Side-chain requirements for a nanobody against a KTSC domain

The surface covered by this nanobody centres on a short helix and extends to the neighbouring strands and loops and to a second helix. It belongs to a KTSC domain-containing protein from Alphaproteobacteria. All structures and binding effects described here, however reasonable they appear, are computed rather than measured.

Target sequence: MFRRLVAAAIVMLASPAIARSVDAKFIGSVDLQQFRCTETVSSFVHRICYDAAESRVIVLLRETFYQYCNVDPGTVAAWLGADSKGRFYNQNIKSNAVDGRFDCR

Starting nanobody: DVQLVESGGGLVQAGGSLRLSCAASGFTISSYFMYWGRQAPGKGREWVSGIFPGGFGTAYASSVKGRFTISRDNAKNTLYLQMNNLKPEDTALYYCAKLLPGDGPSYYWGQGTQVTVSS

Predicted starting complex, target first:
């Protein structure tokens, strides 16, 4: 009866989902395709994403994504291993903690 | 015992190339975040390049991107820094580092190898 249903399944397979973009605070849409993301167990820091090639961080703080730039990979590696991701963020990442060191320009 | 021994530094003319090596012992470099840093005379220590464990992802400071390449040879337990198109401002003591556990970024550093770029 409806051989067209088989064609519809093929169309679904041909639809690449590239929508791995997020809206970051003050920056707008950011494509996460080149980022590696880790979900974290924290009431504050929910996800840490790092683009190692570009030294860029996208972090989900509660429900808002923030972008940081020129973040050295050693700081990211230490952050991922920290006991408290929220405390690490407040001491070593947050703009006023490091005098804007990682602000994107 | 953790040891990091850098080599391959020297005097080179601007535009030239050098390959630095960091021979590691006492741990397996493929299991750790590894790092190259440098310190010019009278200046603070700055990061140059890092490589995550498992061979994923490398990162470079903006001043060296496109000119420097970090790599490692797991069979030799050795970290490398290929430096091309060297500039006088690249003159520094270069050292490799292993990330230490803790609440902030801290490192075990090697003794370093001197790179001097003449104009």
């Amino acid at each position: 009866m409806f051989r067209r249903l088989v064609a519809a399944a093929i169309v679904m397979l041909a639809s690449p989902a590239i929508a791995r973009s997020v809206d970051a605070k003050f920056i707008g849409s950011v494509d996460l395709q080149q980022f590696r993301c880790t979900e974290t167990v924290s009431s504050f820091v929910h996800r840490i994403c790092y683009d190692a090639a570009e030294s860029r961080v996208i972090v989900l703080l509660r429900e808002t994504f923030y972008q940081y730039c020129n973040v050295d990979p050693g700081t990211v590696a230490a952050w991922l291993g920290a006991d408290s991701k929220g405390r690490f963020y407040n001491q070593n990442i947050k703009s006023n903690a490091v005098d804007g060191r990682f602000d994107c320009r | 015992d953790v040891q990091l021994v850098e080599s391959g530094g020297g005097l080179v003319q601007a535009g030239g190339s050098l390959r630095l090596s960091c021979a590691a012992s006492g741990f397996t470099i493929s299991s750790y975040f590894m790092y190259w840093g440098r310190q010019a005379p009278g200046k603070g220590r700055e990061w140059v390049s890092g490589i995550f464990p498992g061979g994923f992802g490398t990162a470079y400071a903006s001043s060296v991107k496109g000119r420097f390449t970090i790599s490692r040879d797991n069979a030799k337990n050795t970290l490398y820094l290929q430096m091309n198109n060297l500039k006088p401002e690249d003159t520094a003591l270069y050292y490799c580092a292993k990330l230490l556990p803790g609440d902030g970024p801290s490192y075990y550093w090697g003794q370093g190898t001197q790179v001097t770029v003449s104009s």

Residues are numbered sequentially along each chain, without an antibody numbering scheme. At the start, the binder's F33, W47, F52, A59, L99 and P105 surround the target's D72 to A78, a stretch that includes most of the short helix. Further out, the binder's F56 lies against target R36, and its K65 and D103 form hydrogen bonds with target A53 and N92, respectively. Each round makes substitutions in the best design so far and is judged against it.

Round 1 combines G57R in CDR2 with D103G in CDR3. G57 has no lasting contact with the target, while the backbone of D103 hydrogen-bonds to target N92. The variant comes out far behind in the prediction and cannot be placed reliably on the target. Removing one glycine and adding another may disturb the loops, but the two effects cannot be separated.

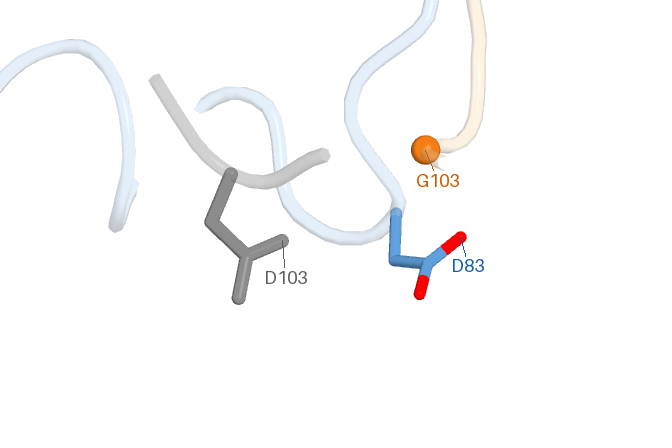
D103G near target D83, overlaid on the earlier pose, with the old side chain in gray, the new one in orange and the target in blue. Dashes in these pictures mark polar contacts in a single prediction; the text follows the consensus of the predictions, so the two can differ.

Round 2 makes the substitution A59I, at a CDR2 alanine resting against target P73. This design ranks lower, and its binding mode is uncertain. The space beside the rigid proline ring probably suits a methyl group better than a larger, branched side chain.

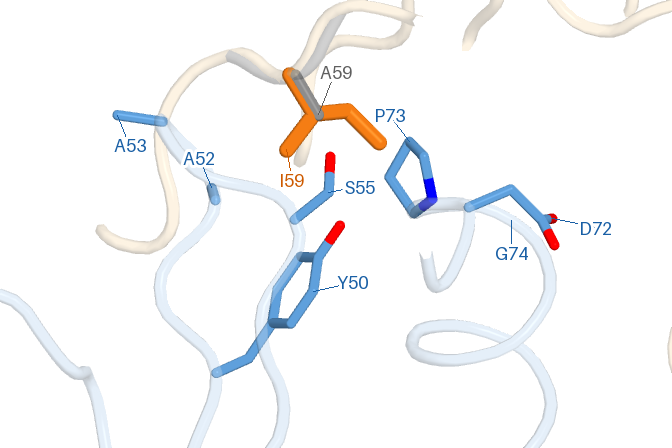
A59I overlaid on the earlier pose, near target A52, D72 and P73.

Round 3 pairs F56W with D103N. F56 in CDR2 touches only target R36, and D103 has its backbone bond to target N92. The pair comes out ahead in the prediction and becomes the best design so far. W56 spreads across the target's R36, C37, T38, Y50 and L80, N103 keeps the backbone bond, and the binder's Y107 gains a hydrogen bond to the backbone of target G74. The larger indole plausibly helps by bridging the strands and the helix, although this round alone cannot assign the credit.

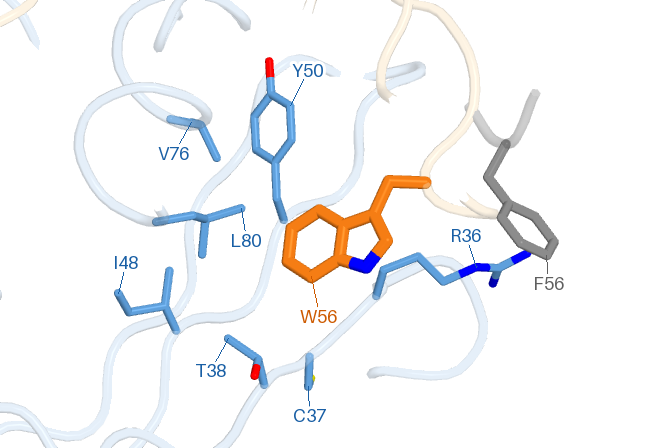
F56W among target R36, C37, T38, Y50 and L80, with the old binder overlaid on the new pose.

In round 4, W56Y alters that bridging residue, and L99D replaces a CDR3 leucine lying on target A77 and A78. The result ranks far lower, with no dependable placement. Burying a carboxylate against two alanines is likely to be costly, and the smaller ring at position 56 may add to the loss.

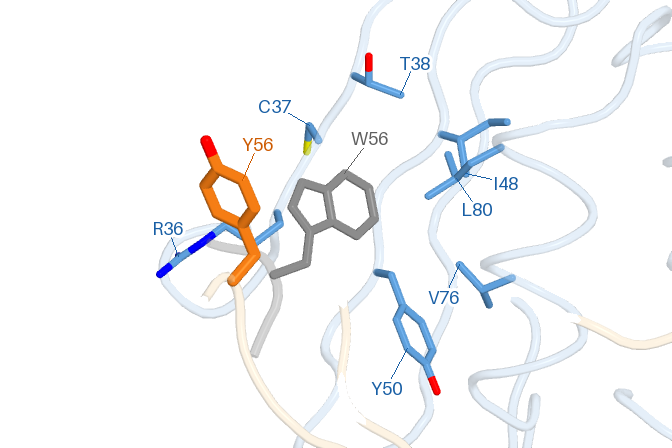
W56Y overlaid on the earlier pose, beside target R36, T38, Y50 and L80.

Round 5 introduces G50I and P105A. The binder's G50 only grazes target P73, and P105, initially against target T75, now rests on target F88. The prediction puts this variant far behind and yields no trustworthy complex. Isoleucine may crowd the interface, while alanine may loosen a CDR3 conformation that proline supports.

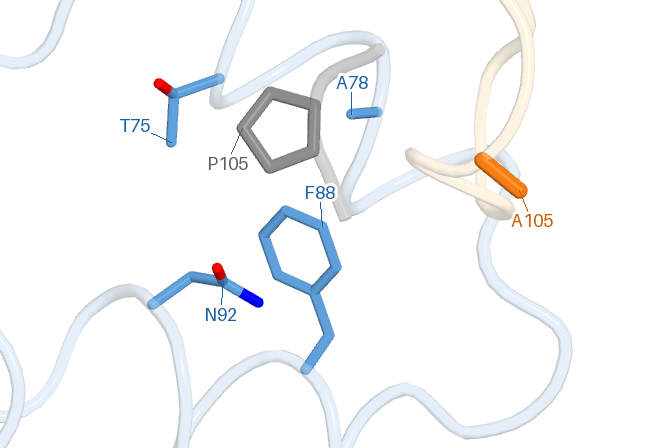
P105A overlaid on the earlier pose, near target T75, A78, F88 and N92.

Round 6 applies W56F alone, changing the residue that spans the target from R36 to L80. It ranks lower. Phenylalanine reaches target R36, Y50 and L80 but loses C37 and T38. Because N103 is unchanged, the comparison isolates a predicted benefit of tryptophan, most likely its wider coverage of the strand.

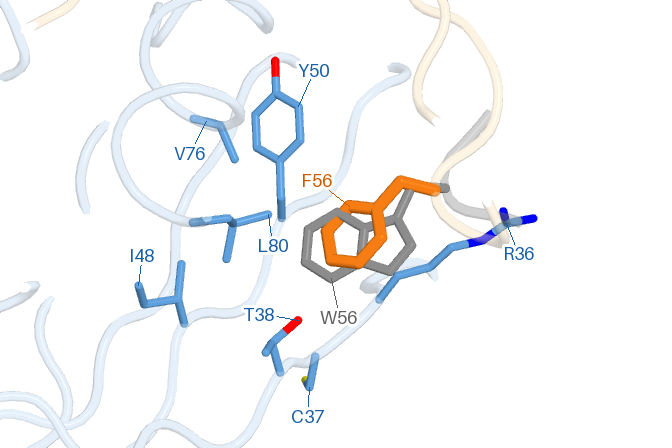
W56F with target R36, C37, T38, Y50 and L80.

Round 7 brings together F33L and F52L. F33 in CDR1 covers target P73, G74 and A77, and F52 in CDR2 covers target Y50, P73, V76 and A77. The double substitution falls far behind in the prediction, leaving the orientation of the binder unresolved. Leucine is still hydrophobic, so the size or flatness of at least one ring seems to matter.

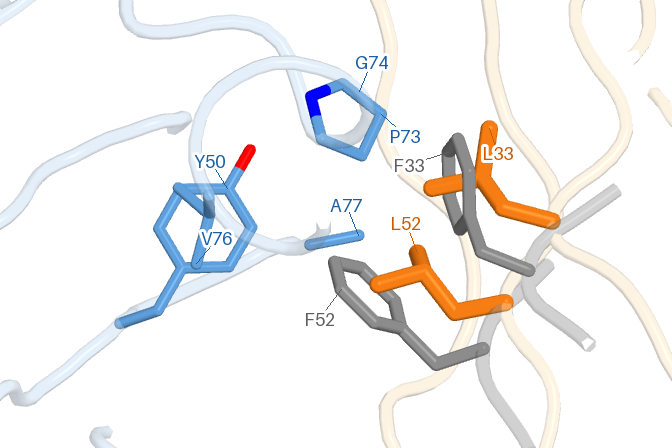
F33L and F52L facing target Y50, P73, G74, V76 and A77.

Round 8 combines F52I, at the same ring between strand and helix, with N103Y, at the residue whose backbone bonds to target N92. This design ranks far lower, and no convincing interface emerges. Isoleucine may fill the ring's space poorly, or tyrosine may be too bulky for its place in the loop.

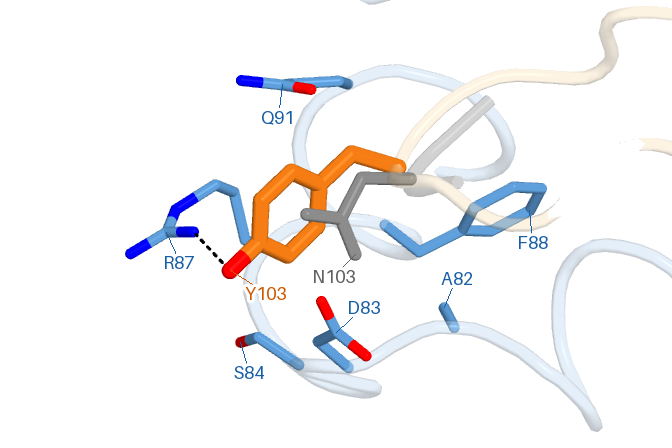
N103Y near target D83, R87, F88 and Q91.

Round 9 changes CDR3 through L99N and Y107L. L99 contacts target A77 and A78, while Y107 lies on target G74 and hydrogen-bonds to its backbone. The variant comes out far behind, without a reliable predicted pose. A polar amide against the alanines and the loss of a flat ring over the glycine are both credible causes.

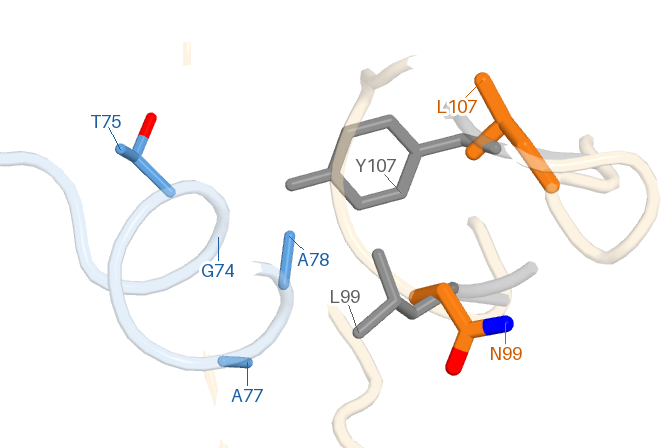
L99N and Y107L overlaid on the earlier pose, along target G74, T75, A77 and A78.

Round 10 tests F33I by itself, replacing the ring over target P73, G74 and A77. The design ranks far lower and has no well-defined position on the target. Here the loss belongs to position 33 alone. These small target residues present a shallow surface, which a broad ring probably covers better than a branched aliphatic group.

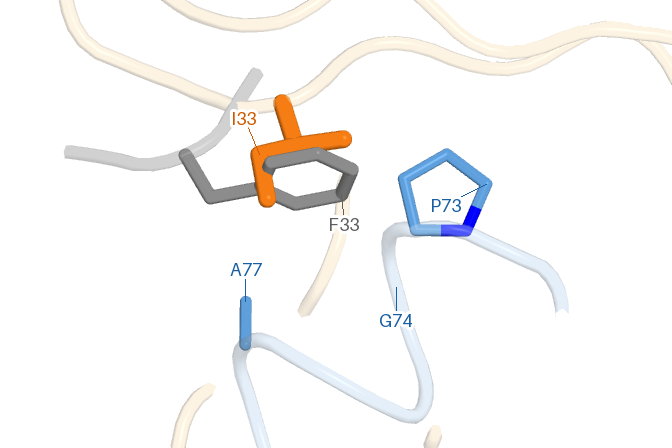
F33I opposite target P73, G74 and A77.

In round 11, F52V changes the residue touching target Y50, P73, V76 and A77, and L99G changes the one touching target A77 and A78. The prediction places the pair far behind, with the docking in doubt. Both substitutions remove nonpolar bulk around target A77, which presumably leaves the helix poorly covered.

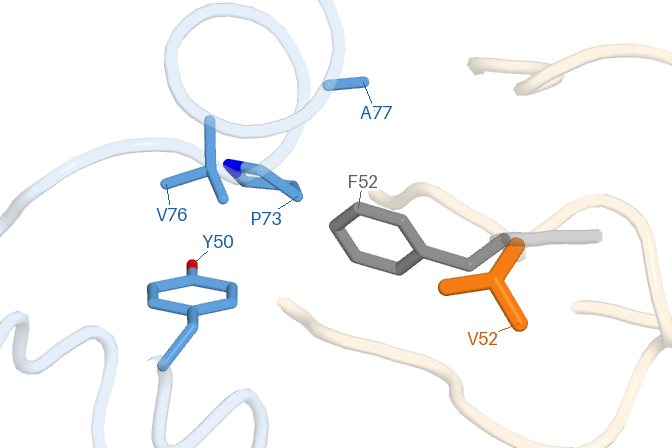
F52V overlaid on the earlier pose, beside target Y50, P73, V76 and A77.

Round 12 couples L99I with N103D. L99 sits on the same two target alanines, and N103 has only its backbone bond to target N92. The variant ranks higher, and both substitutions join W56 in the best design so far. I99 retains the alanine contacts, while D103 keeps the backbone bond and also lies against target R87, forming a salt bridge. The charge pair is an attractive explanation, but a better fit of isoleucine could equally contribute.

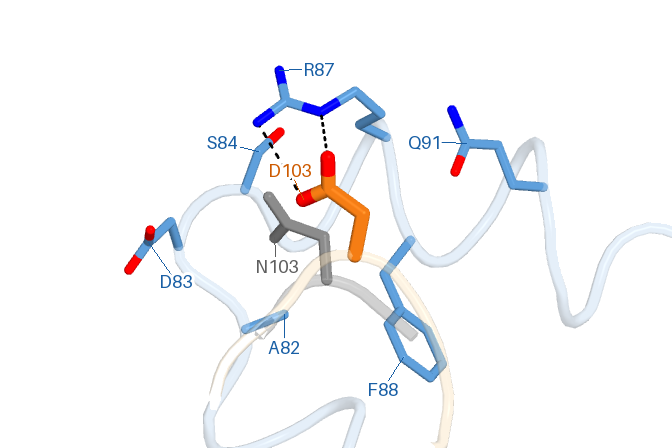
N103D with target D83, R87, F88 and Q91.

Round 13 makes W56Q, where the indole covers target R36, C37, T38, Y50 and L80. It comes out behind in the prediction. Glutamine hydrogen-bonds to target R36 through both side chain and backbone, but the broad packing disappears. The binder also loses the contact of F52 with target V76 and a backbone bond from G55 to target R36. The new polar bonds apparently do not repay the lost surface.

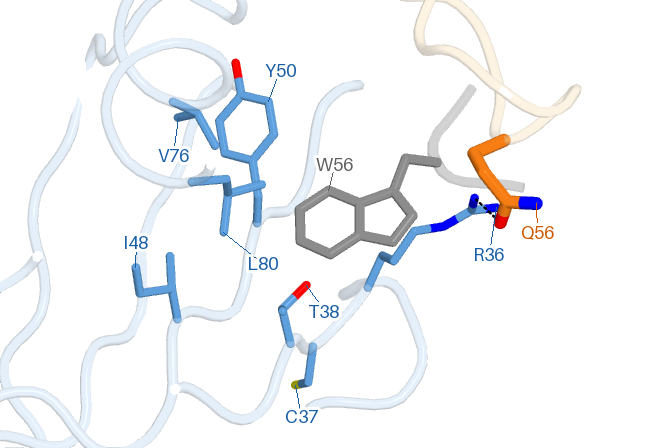
W56Q among target R36, C37, T38, Y50 and L80.

Round 14 alters CDR2 with F52T and G55D. F52 lies against target Y50 and the short helix, and G55 makes the backbone bond to target R36. The design ranks far lower, and its contacts cannot be assigned with confidence. Every replacement of F52 so far shares this outcome, which suggests that the ring matters, although each is accompanied by a second substitution.

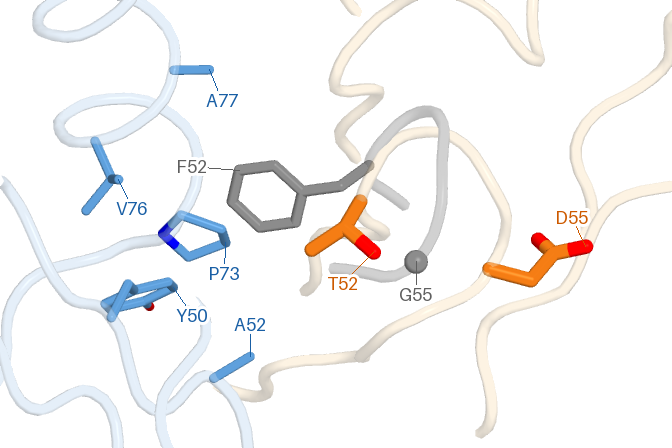
F52T and G55D near target Y50, A52, P73, V76 and A77.

Round 15 introduces Y107F, at a tyrosine that in the current design rests on target G74 without its earlier hydrogen bond. The substitution comes out ahead in the prediction and is carried forward. F107 stays on the glycine, and the binder's Y35 now touches target P73 and hydrogen-bonds to target D72 and the backbone of G74. Removing the hydroxyl seems to let this other tyrosine engage the start of the helix.

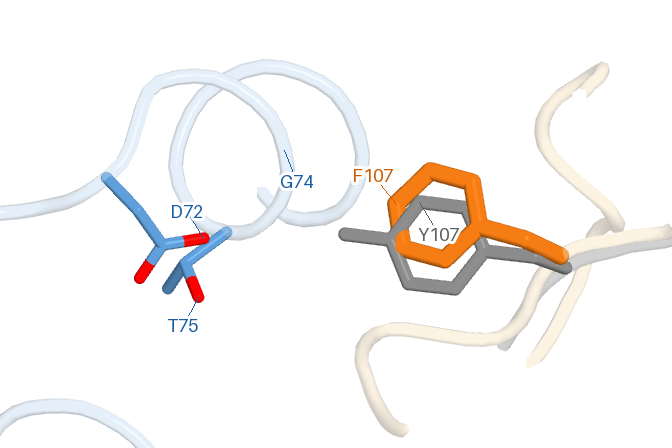
Y107F beside target D72, G74 and T75.

Round 16 combines W56F, at the residue spanning the target's strands and L80, with F107Y, at the ring on target G74. Together they rank far lower. F56 loses target C37, and although Y107 bonds to the backbone of target G74, the binder's Y35 loses its new contacts. Phenylalanine at 56 and tyrosine at 107 are each the less favoured choice in single comparisons, so both probably contribute.

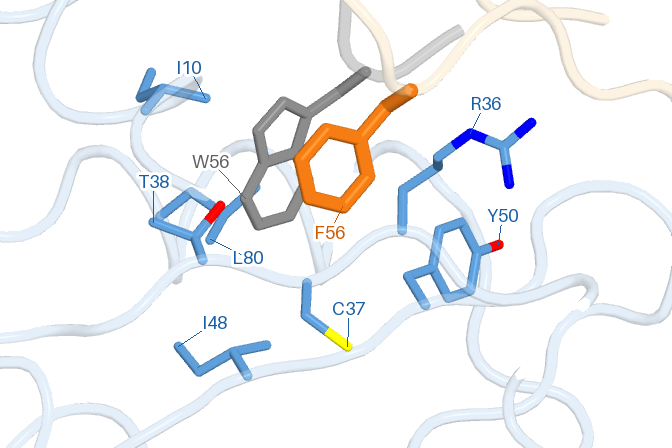
W56F near target R36, C37, T38, I48, Y50 and L80.

Round 17 makes G50D, at a binder glycine that now has no persistent target contact. The variant lands far behind in the prediction, with no reliable bound arrangement. Lost contacts cannot explain this. Taken with the variant containing G50I, it suggests that there is little room for a side chain here, whether charged or nonpolar.

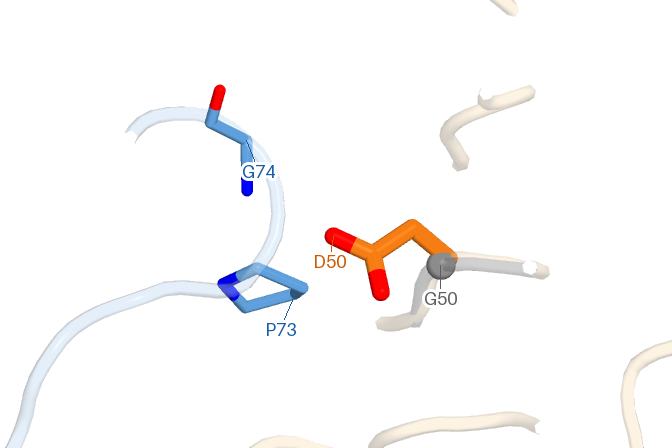
G50D overlaid on the earlier pose, near target P73 and G74.

Round 18 pairs G55E with D103N. The backbones of G55 and D103 bond to target R36 and N92, respectively, and D103 also forms the salt bridge with target R87. The variant ranks about level, and the best design so far is retained. Both backbone bonds survive, while the salt bridge is lost. Either that bridge is worth little, as is common for exposed charge pairs, or glutamate at position 55 offsets its loss.

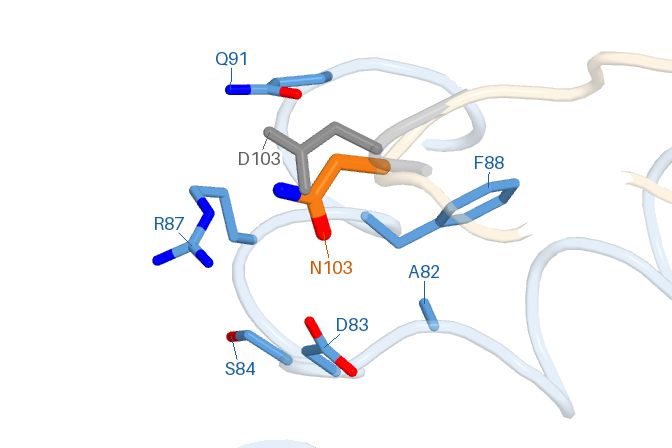
D103N beside target D83, R87, F88 and Q91.

The best design overall is that of round 15, which differs from the start by F56W, L99I and Y107F, position 103 having returned to aspartate. It ranks far higher than the starting nanobody, and its interface is predicted with confidence.

Final nanobody: DVQLVESGGGLVQAGGSLRLSCAASGFTISSYFMYWGRQAPGKGREWVSGIFPGGWGTAYASSVKGRFTISRDNAKNTLYLQMNNLKPEDTALYYCAKILPGDGPSFYWGQGTQVTVSS

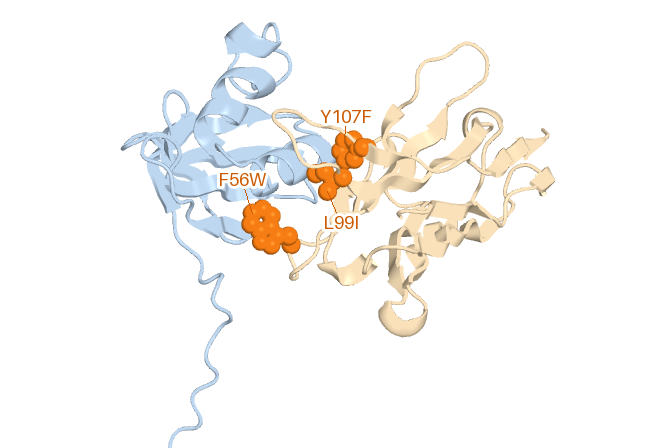
The whole final complex, with the target in pale blue, the binder in pale orange and the side chains changed by F56W, L99I and Y107F as orange spheres.

The predictions favour a binder that covers the target's short helix, from P73 to A78, with closely fitting nonpolar side chains. These are phenylalanine at binder position 33, probably also at 52, and an aliphatic residue such as isoleucine at 99, though the last two positions are only ever changed alongside others. Phenylalanine is preferred to tyrosine at 107, apparently because it allows the binder's Y35 to bond to target D72 and G74. At position 56, tryptophan gives the broadest modelled coverage of the target's strands and L80. Binder positions 55 and 103 supply backbone hydrogen bonds and tolerate at least some change, and the salt bridge to target R87 is of uncertain value.

The same predictions argue against adding bulk at binder positions 50 and 59, against exchanging the central rings for smaller side chains and, less certainly, against a polar residue or glycine at 99 or the loss of proline at 105. On this surface, expected binding depends chiefly on broad aromatic packing, with small binder residues leaving room for the helix to approach.